The target is a lipocalin-like domain-containing protein from Prevotellaceae: MKRLLYIIIGVTLLLASCGTEDSDNGNLDGFWQMTSSPGITWAFQGRILELRDVKKVHQDIVMSFTREGDKLMLSDPYRVDRDSDDVALQNADLLIPYGISDTTTEFYISELTSSRMVLDNSASHLEFRKY

The starting design is a 94-residue minibinder: GKYIGKSYPYIFDVSEEELKNPKKAALKYAKKAVIEEEGNDLERGKLRQVKNNPYLFSIQIKKGDKLIAVFIYADEETLTLELDIYVRQPKPSQ

The two are predicted to dock like this:
Amino acid sequence: MKRLLYIIIGVTLLLASCGTEDSDNGNLDGFWQMTSSPGITWAFQGRILELRDVKKVHQDIVMSFTREGDKLMLSDPYRVDRDSDDVALQNADLLIPYGISDTTTEFYISELTSSRMVLDNSASHLEFRKY
Amino acid sequence: GKYIGKSYPYIFDVSEEELKNPKKAALKYAKKAVIEEEGNDLERGKLRQVKNNPYLFSIQIKKGDKLIAVFIYADEETLTLELDIYVRQPKPSQ
């Protein structure tokens, strides 16, 4: 039974991997390049936001996100590292390079198309192009 | 509720031949890594390939009440495929 289940799961996983671009988040899901700092990438998938620096100057961060209409809520940031356990962040110091000023941050989605995203709040104005 | 996070960072050395089909490589190594960490009892996943950069992928997979997000970065200069696997699950109800 385990061999048969493994084969079925393998086939199902392969079939489910056929290219759907859409998810519950609409145009938000995907990889976004910050235009003011082109090494910075925001990647949304499901309810997880990954923050990466392609120049490897800044540490990788993962956050939870939710979207309600034009509001984007970010929370629960962790520093991620290949050599150690994830570390929950107690302040926003590591988030600043990514354009995020607090460990729980709300943005207004001022623009969201298939190629452009603009996020605003009282502290920040962030512009992205979609990869 | 909120998720309890786990992460599994991977980096695989890949060949130039494998990177000729980066989608196939991404699926192969993502399946291998997720099965190794979470087992083979996996539900339907969703794959997103970035059209303007064919070396970026993301996958969302469910396993019971867990959400598994895999962010995949292939690099033709270093001949590597990085996978960042995040496992989130709801916290127990209040």

The site lies on the target's strands and neighbouring loops. Target Phe31, Ile48 and Val62 offer nonpolar surface, interspersed with polar Gln45, Glu50 and Arg52, while Tyr78, Asp86, Lys130 and Tyr131 lie around them. The binder meets this surface mainly with its own strands. All structures and binding outcomes here are predictions from a computed model, not measurements. Each step mutates the running best, initially the starting design, and is compared with it.

## Step 1: G1D

Does G1D help or hurt binding to the target?

Result: Neither, by prediction. Binder position 1 begins the chain in a loop and makes no lasting target contact as glycine or aspartate, so the added charge has no evident partner. The starting design remains the running best.

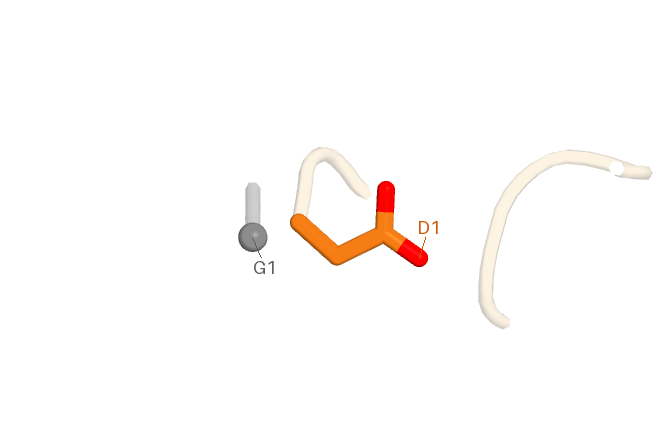
Close-up of G1D, with the old side chain gray and the new one orange; target residues are blue in these views, but none is near enough to appear here. Throughout, dashed lines are the polar contacts of just the one model drawn; the discussion ignores those that don't recur across predictions.

## Step 2: F57L

Does F57L give a stronger binder, a weaker binder or no change?

Result: A stronger predicted binder. On the binder's third strand, Phe57 only grazes target Phe31, and the smaller Leu57 does the same. The pose shifts, with binder Tyr86 gaining contact with target Val80 and binder Gln60 losing its hydrogen bond to the backbone of target Gly46. The contacts at position 57 do not explain the gain, which may be indirect. F57L is carried forward.

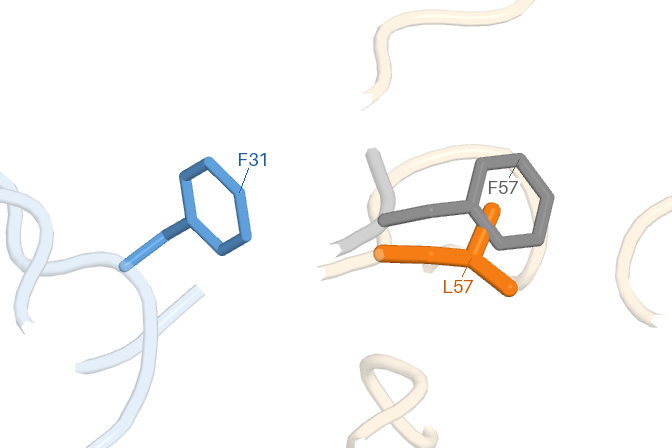
F57L beside target Phe31.

## Step 3: V50E

Does V50E improve complementarity at the interface?

Result: Yes, predicted binding improves greatly. Val50, in a binder loop, rests against target Phe31 and Tyr131. Glutamate keeps the Phe31 contact, adds a hydrogen bond to that residue's backbone and lies against target Lys130 instead of Tyr131. Binder Arg48 also gains contact with target Gly30. The likely advantage is a carboxylate that reaches a backbone hydrogen-bond donor, with a positive lysine nearby. V50E joins F57L in the running best.

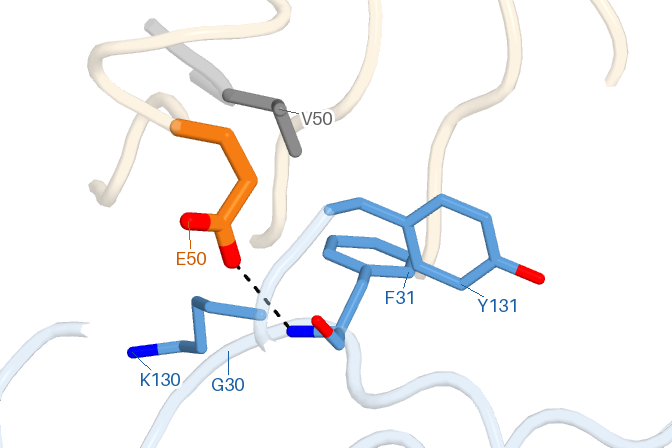
V50E with target Gly30, Phe31, Lys130 and Tyr131.

## Step 4: S7L

Does S7L sacrifice binding strength?

Result: No, predicted strength is preserved. Ser7, on the binder's first strand, hydrogen-bonds to target Asp86, whereas leucine simply leans against it. Meanwhile, binder Ile4 gains contact with target Val62, Met63 and Ser64, which may offset the lost bonds. The mutation is not kept.

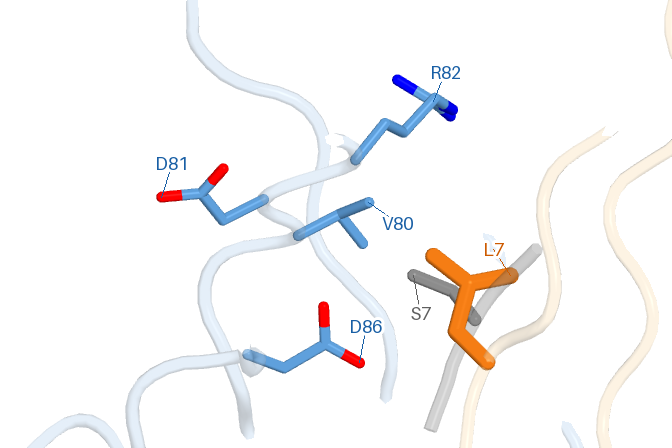
S7L near target Val80, Asp81, Arg82 and Asp86.

## Step 5: D84N

Is binding helped or hurt by D84N?

Result: Neither, in the model. Asp84, on the binder's fifth strand, forms salt bridges with target Arg52 and Arg82 but also sits near the negative charges of target Glu50 and Asp60. Neutral asparagine gives up the bridges and hydrogen-bonds to target Glu50. Lost attraction and relieved repulsion plausibly cancel on this mixed-charge patch. The running best keeps Asp84.

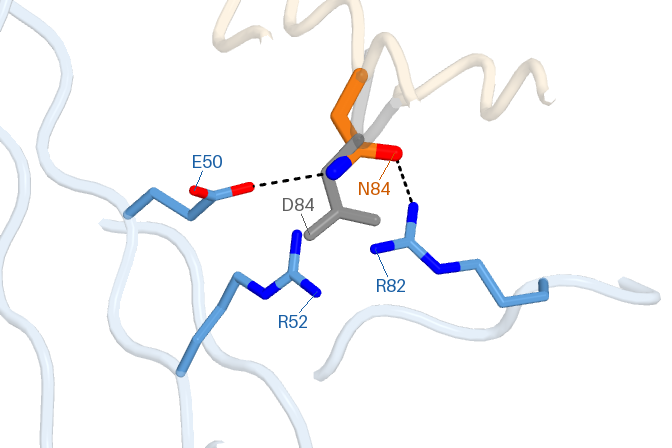
D84N with target Glu50, Arg52 and Arg82.

## Step 6: I68V

Where does I68V belong: stronger binder, weaker binder or no change?

Result: No change is predicted. Ile68, on the binder's fourth strand, only brushes target Ile48, and the shorter valine has no consistent target contact. There seems to be little direct packing to lose here. Ile68 stays.

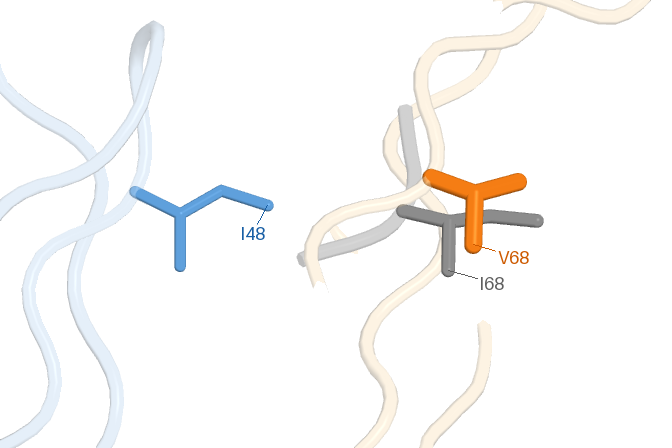
I68V beside target Ile48.

## Step 7: E50L

Does E50L make the binder more complementary to the target?

Result: No, predicted binding worsens sharply. Binder Glu50's hydrogen bond to the backbone of target Phe31 disappears, along with its packing against Phe31 and Lys130, and leucine finds no stable contact in return. The pose shifts, and binder Arg48 loses its hydrogen bond to the backbone of target Asp29. A nonpolar side chain apparently cannot replace this polar anchor. The running best keeps Glu50.

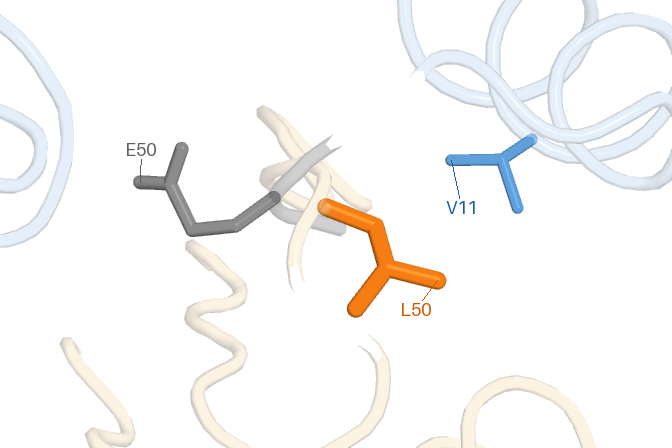
E50L with target Val11, the old binder overlaid on the new pose.

## Step 8: L56I

Does L56I cost any binding strength?

Result: No, computed strength holds. On the binder's third strand, Leu56 sits against target Phe31 and Tyr131, and isoleucine contacts both as well. These aromatic residues appear to accept different branching in a nonpolar side chain of the same size. Leu56 is retained.

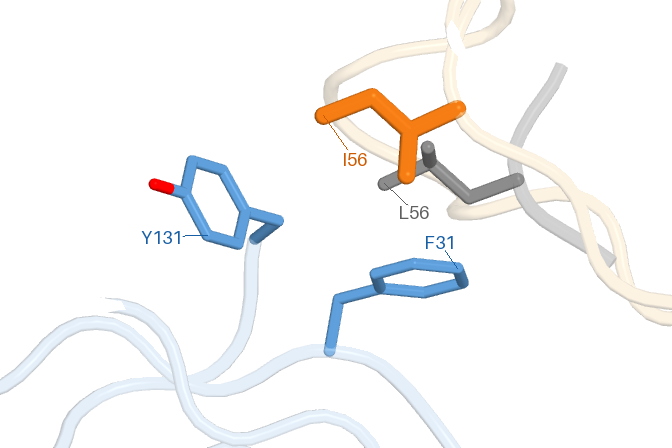
L56I with target Phe31 and Tyr131.

## Step 9: R48Y

Does R48Y hurt or help the binder's hold on the target?

Result: Neither, as modelled. Arg48, on the binder's second strand, touches target Asp29 and Gly30 and hydrogen-bonds to the Asp29 backbone, but it lies near the like charge of target Lys130. In a shifted pose, tyrosine contacts target Asp29, Gly30 and Phe31 and hydrogen-bonds to Lys130 instead. This looks like an even exchange, and Arg48 stays.

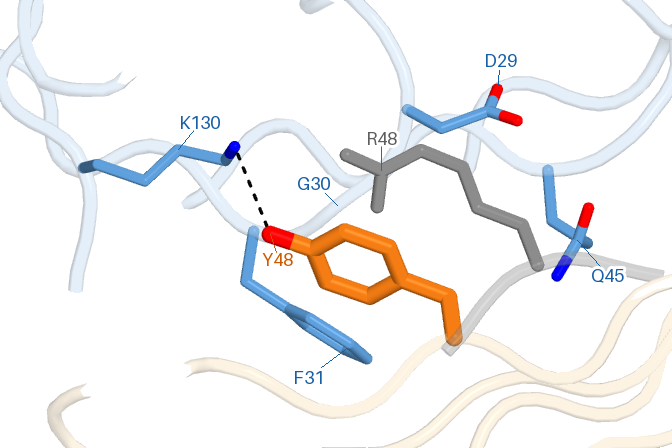
R48Y among target Asp29, Gly30, Phe31, Gln45 and Lys130.

## Step 10: E50T

Is the E50T variant a stronger binder, a weaker binder or unchanged?

Result: A weaker predicted binder. Threonine in this binder loop touches target Tyr131 but loses glutamate's contacts with target Phe31 and Lys130, including the bond to the Phe31 backbone. It is polar, but shorter and uncharged, which suggests that polarity alone is not enough. The mutation is dropped.

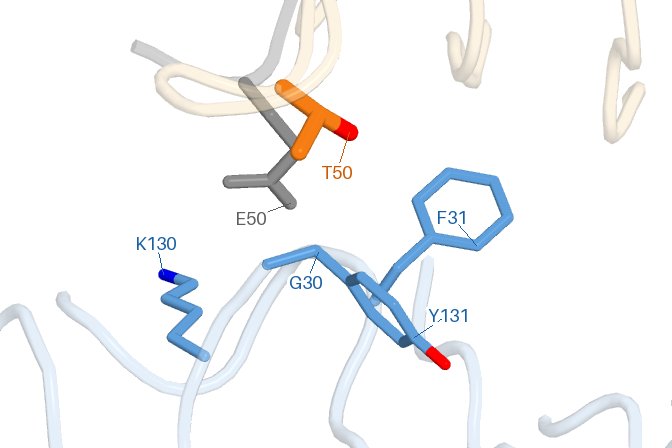
E50T with target Gly30, Phe31, Lys130 and Tyr131.

## Step 11: E43F

Does E43F improve the fit to the target?

Result: No, predicted binding is unchanged. Position 43, on the binder's second strand, has no persistent target contact as glutamate or phenylalanine, so the ring adds no packing of its own. Elsewhere, binder Tyr3 gains contact with target Ile48, Val62 and Tyr78, while binder Arg88 loses its hydrogen bond to the backbone of target Asp76. Glu43 remains.

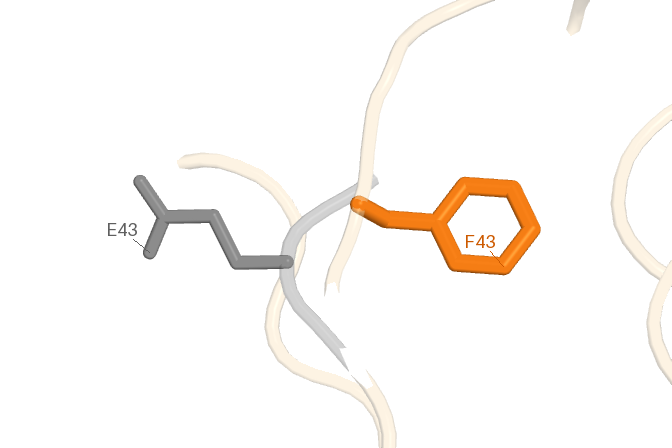
E43F, with the old binder overlaid on the new pose and no target residue close enough to draw.

## Step 12: L56V

Is binding strength sacrificed by L56V?

Result: Yes, predicted strength falls. Binder Val56 still touches target Phe31 and Tyr131, as leucine does. Binder Glu50 loses contact with target Lys130, but that also happens with L56I at no predicted cost. A likelier cause is size: valine is one carbon smaller than leucine or isoleucine and may fill the space against the rings less well. Leu56 stays.

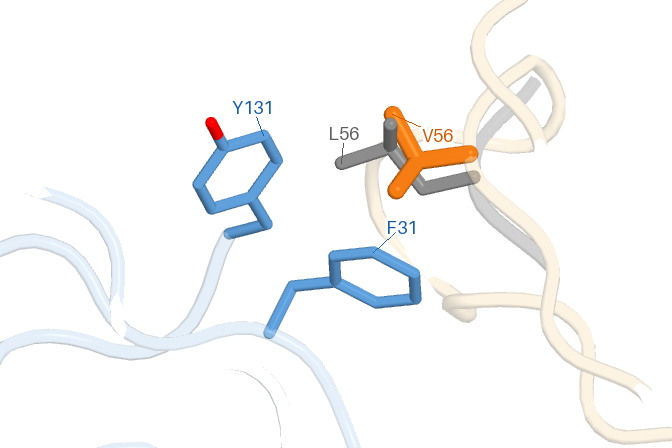
L56V beside target Phe31 and Tyr131.

## Step 13: K6G

Does K6G help binding or hurt it?

Result: Neither, according to the prediction. Lys6, on the binder's first strand, makes only glancing contact with target Asp86, as does glycine. Despite the opposite charges, the lysine forms no salt bridge there, which may be why it is dispensable. The running best is unchanged.

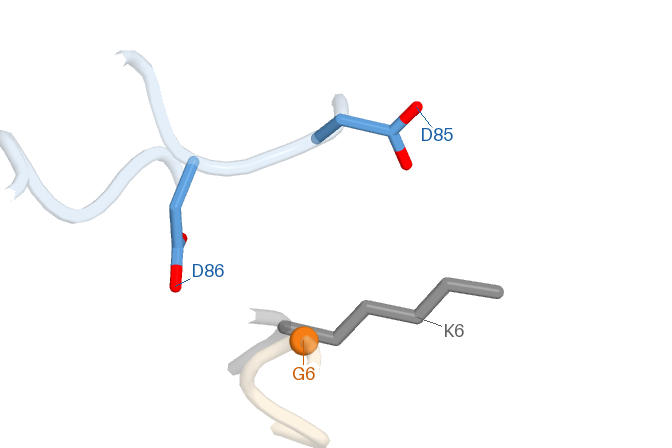
K6G near target Asp85 and Asp86.

## Step 14: E50K

Which describes E50K: stronger binder, weaker binder or no change?

Result: A much weaker predicted binder. Lysine in the binder loop contacts target Lys130 and Tyr131 and hydrogen-bonds to the Tyr131 backbone, but glutamate's bond to target Phe31 is gone. The pose shifts, and binder Arg48 loses its bond to target Asp29. Lysine's side chain cannot accept a hydrogen bond and brings positive charge near target Lys130, and both probably count against it. The running best keeps Glu50.

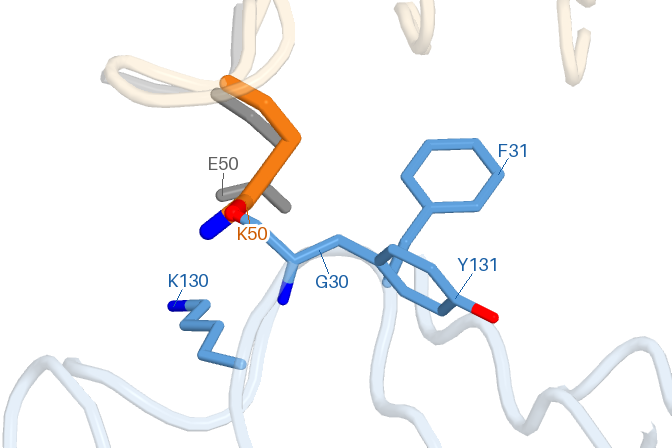
E50K with target Gly30, Phe31, Lys130 and Tyr131.

## Step 15: G5I

Does G5I improve complementarity with the target?

Result: Yes, predicted binding improves greatly. Gly5, on the binder's first strand, scarcely reaches target Tyr78, whereas isoleucine nestles against target Val62, Met63, Ser64 and Tyr78. As the pose shifts, binder Tyr3 gains a backbone hydrogen bond to target Asp76, and binder Arg88 lets go of target Asp76 and Tyr78 and touches Arg47. Isoleucine probably covers surface that glycine cannot, and its branched side chain may also steady the strand. G5I is carried forward.

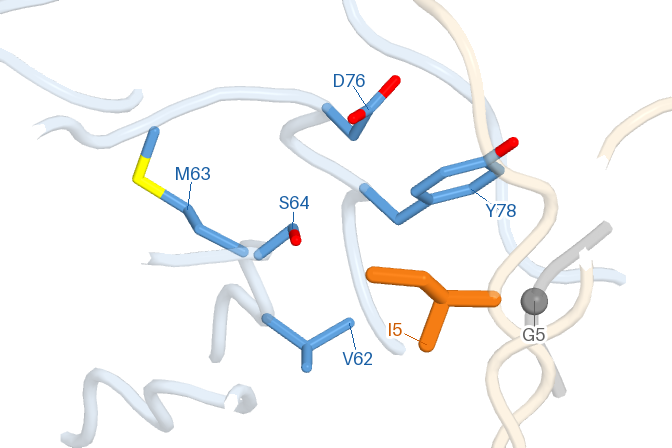
G5I with target Val62, Met63, Ser64, Asp76 and Tyr78.

## Step 16: I4L

Does I4L give up binding strength?

Result: No, modelled strength is preserved. Ile4, on the binder's first strand, only skims target Tyr78, while leucine rests against it in a shifted pose. The fuller contact brings no clear predicted gain, and Ile4 stays.

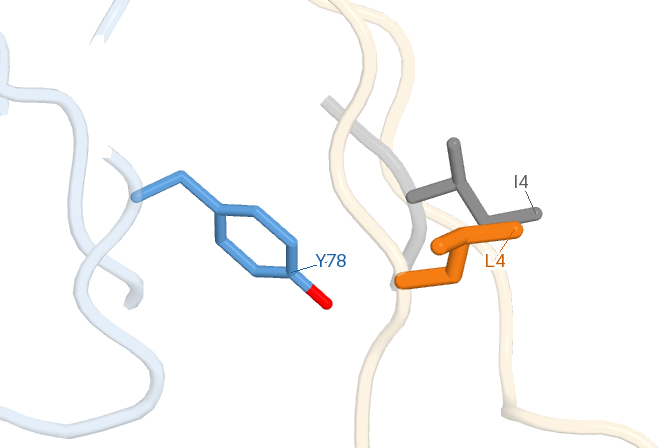
I4L beside target Tyr78.

## The overall best

The best design of the series carries G5I+V50E+F57L and is predicted to bind far better than the start: GKYIIKSYPYIFDVSEEELKNPKKAALKYAKKAVIEEEGNDLERGKLRQEKNNPYLLSIQIKKGDKLIAVFIYADEETLTLELDIYVRQPKPSQ

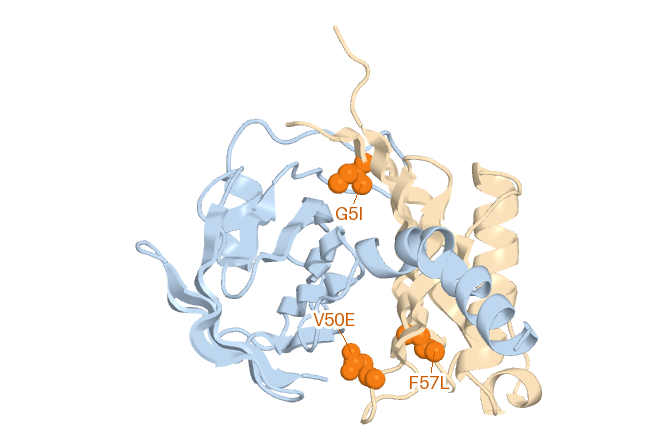
The whole final complex, with the target pale blue, the binder pale orange and the side chains changed by G5I+V50E+F57L as orange spheres.

## What this target wants

The predictions favor an aromatic core, present in the confidently modelled final interface. Binder Phe71 lies across target Phe31, Ala43, Phe44, Gln45, Ile48 and Glu50, while binder Tyr73 and Tyr86 combine packing with hydrogen bonds to target Glu50. Binder Ser58 hydrogen-bonds to target Gln45, and binder Glu82 forms a salt bridge with target Arg52. These binder positions are never mutated, so their importance is inferred from contacts alone.

Around that core, the predictions favor glutamate at binder position 50 to reach the backbone of target Phe31, and isoleucine over glycine at position 5 to cover the patch by target Val62 and Tyr78. Binder position 56 does best with leucine or isoleucine against target Phe31 and Tyr131. Leucine is favored over phenylalanine at position 57, for reasons the contacts leave open. The mutations tried at binder positions 1, 4, 6, 7, 43, 48, 68 and 84 make little predicted difference.

The choices to avoid, by these predictions, are shrinking binder position 56 to valine, leaving position 5 without a side chain, and placing a nonpolar, short polar or positively charged residue at position 50.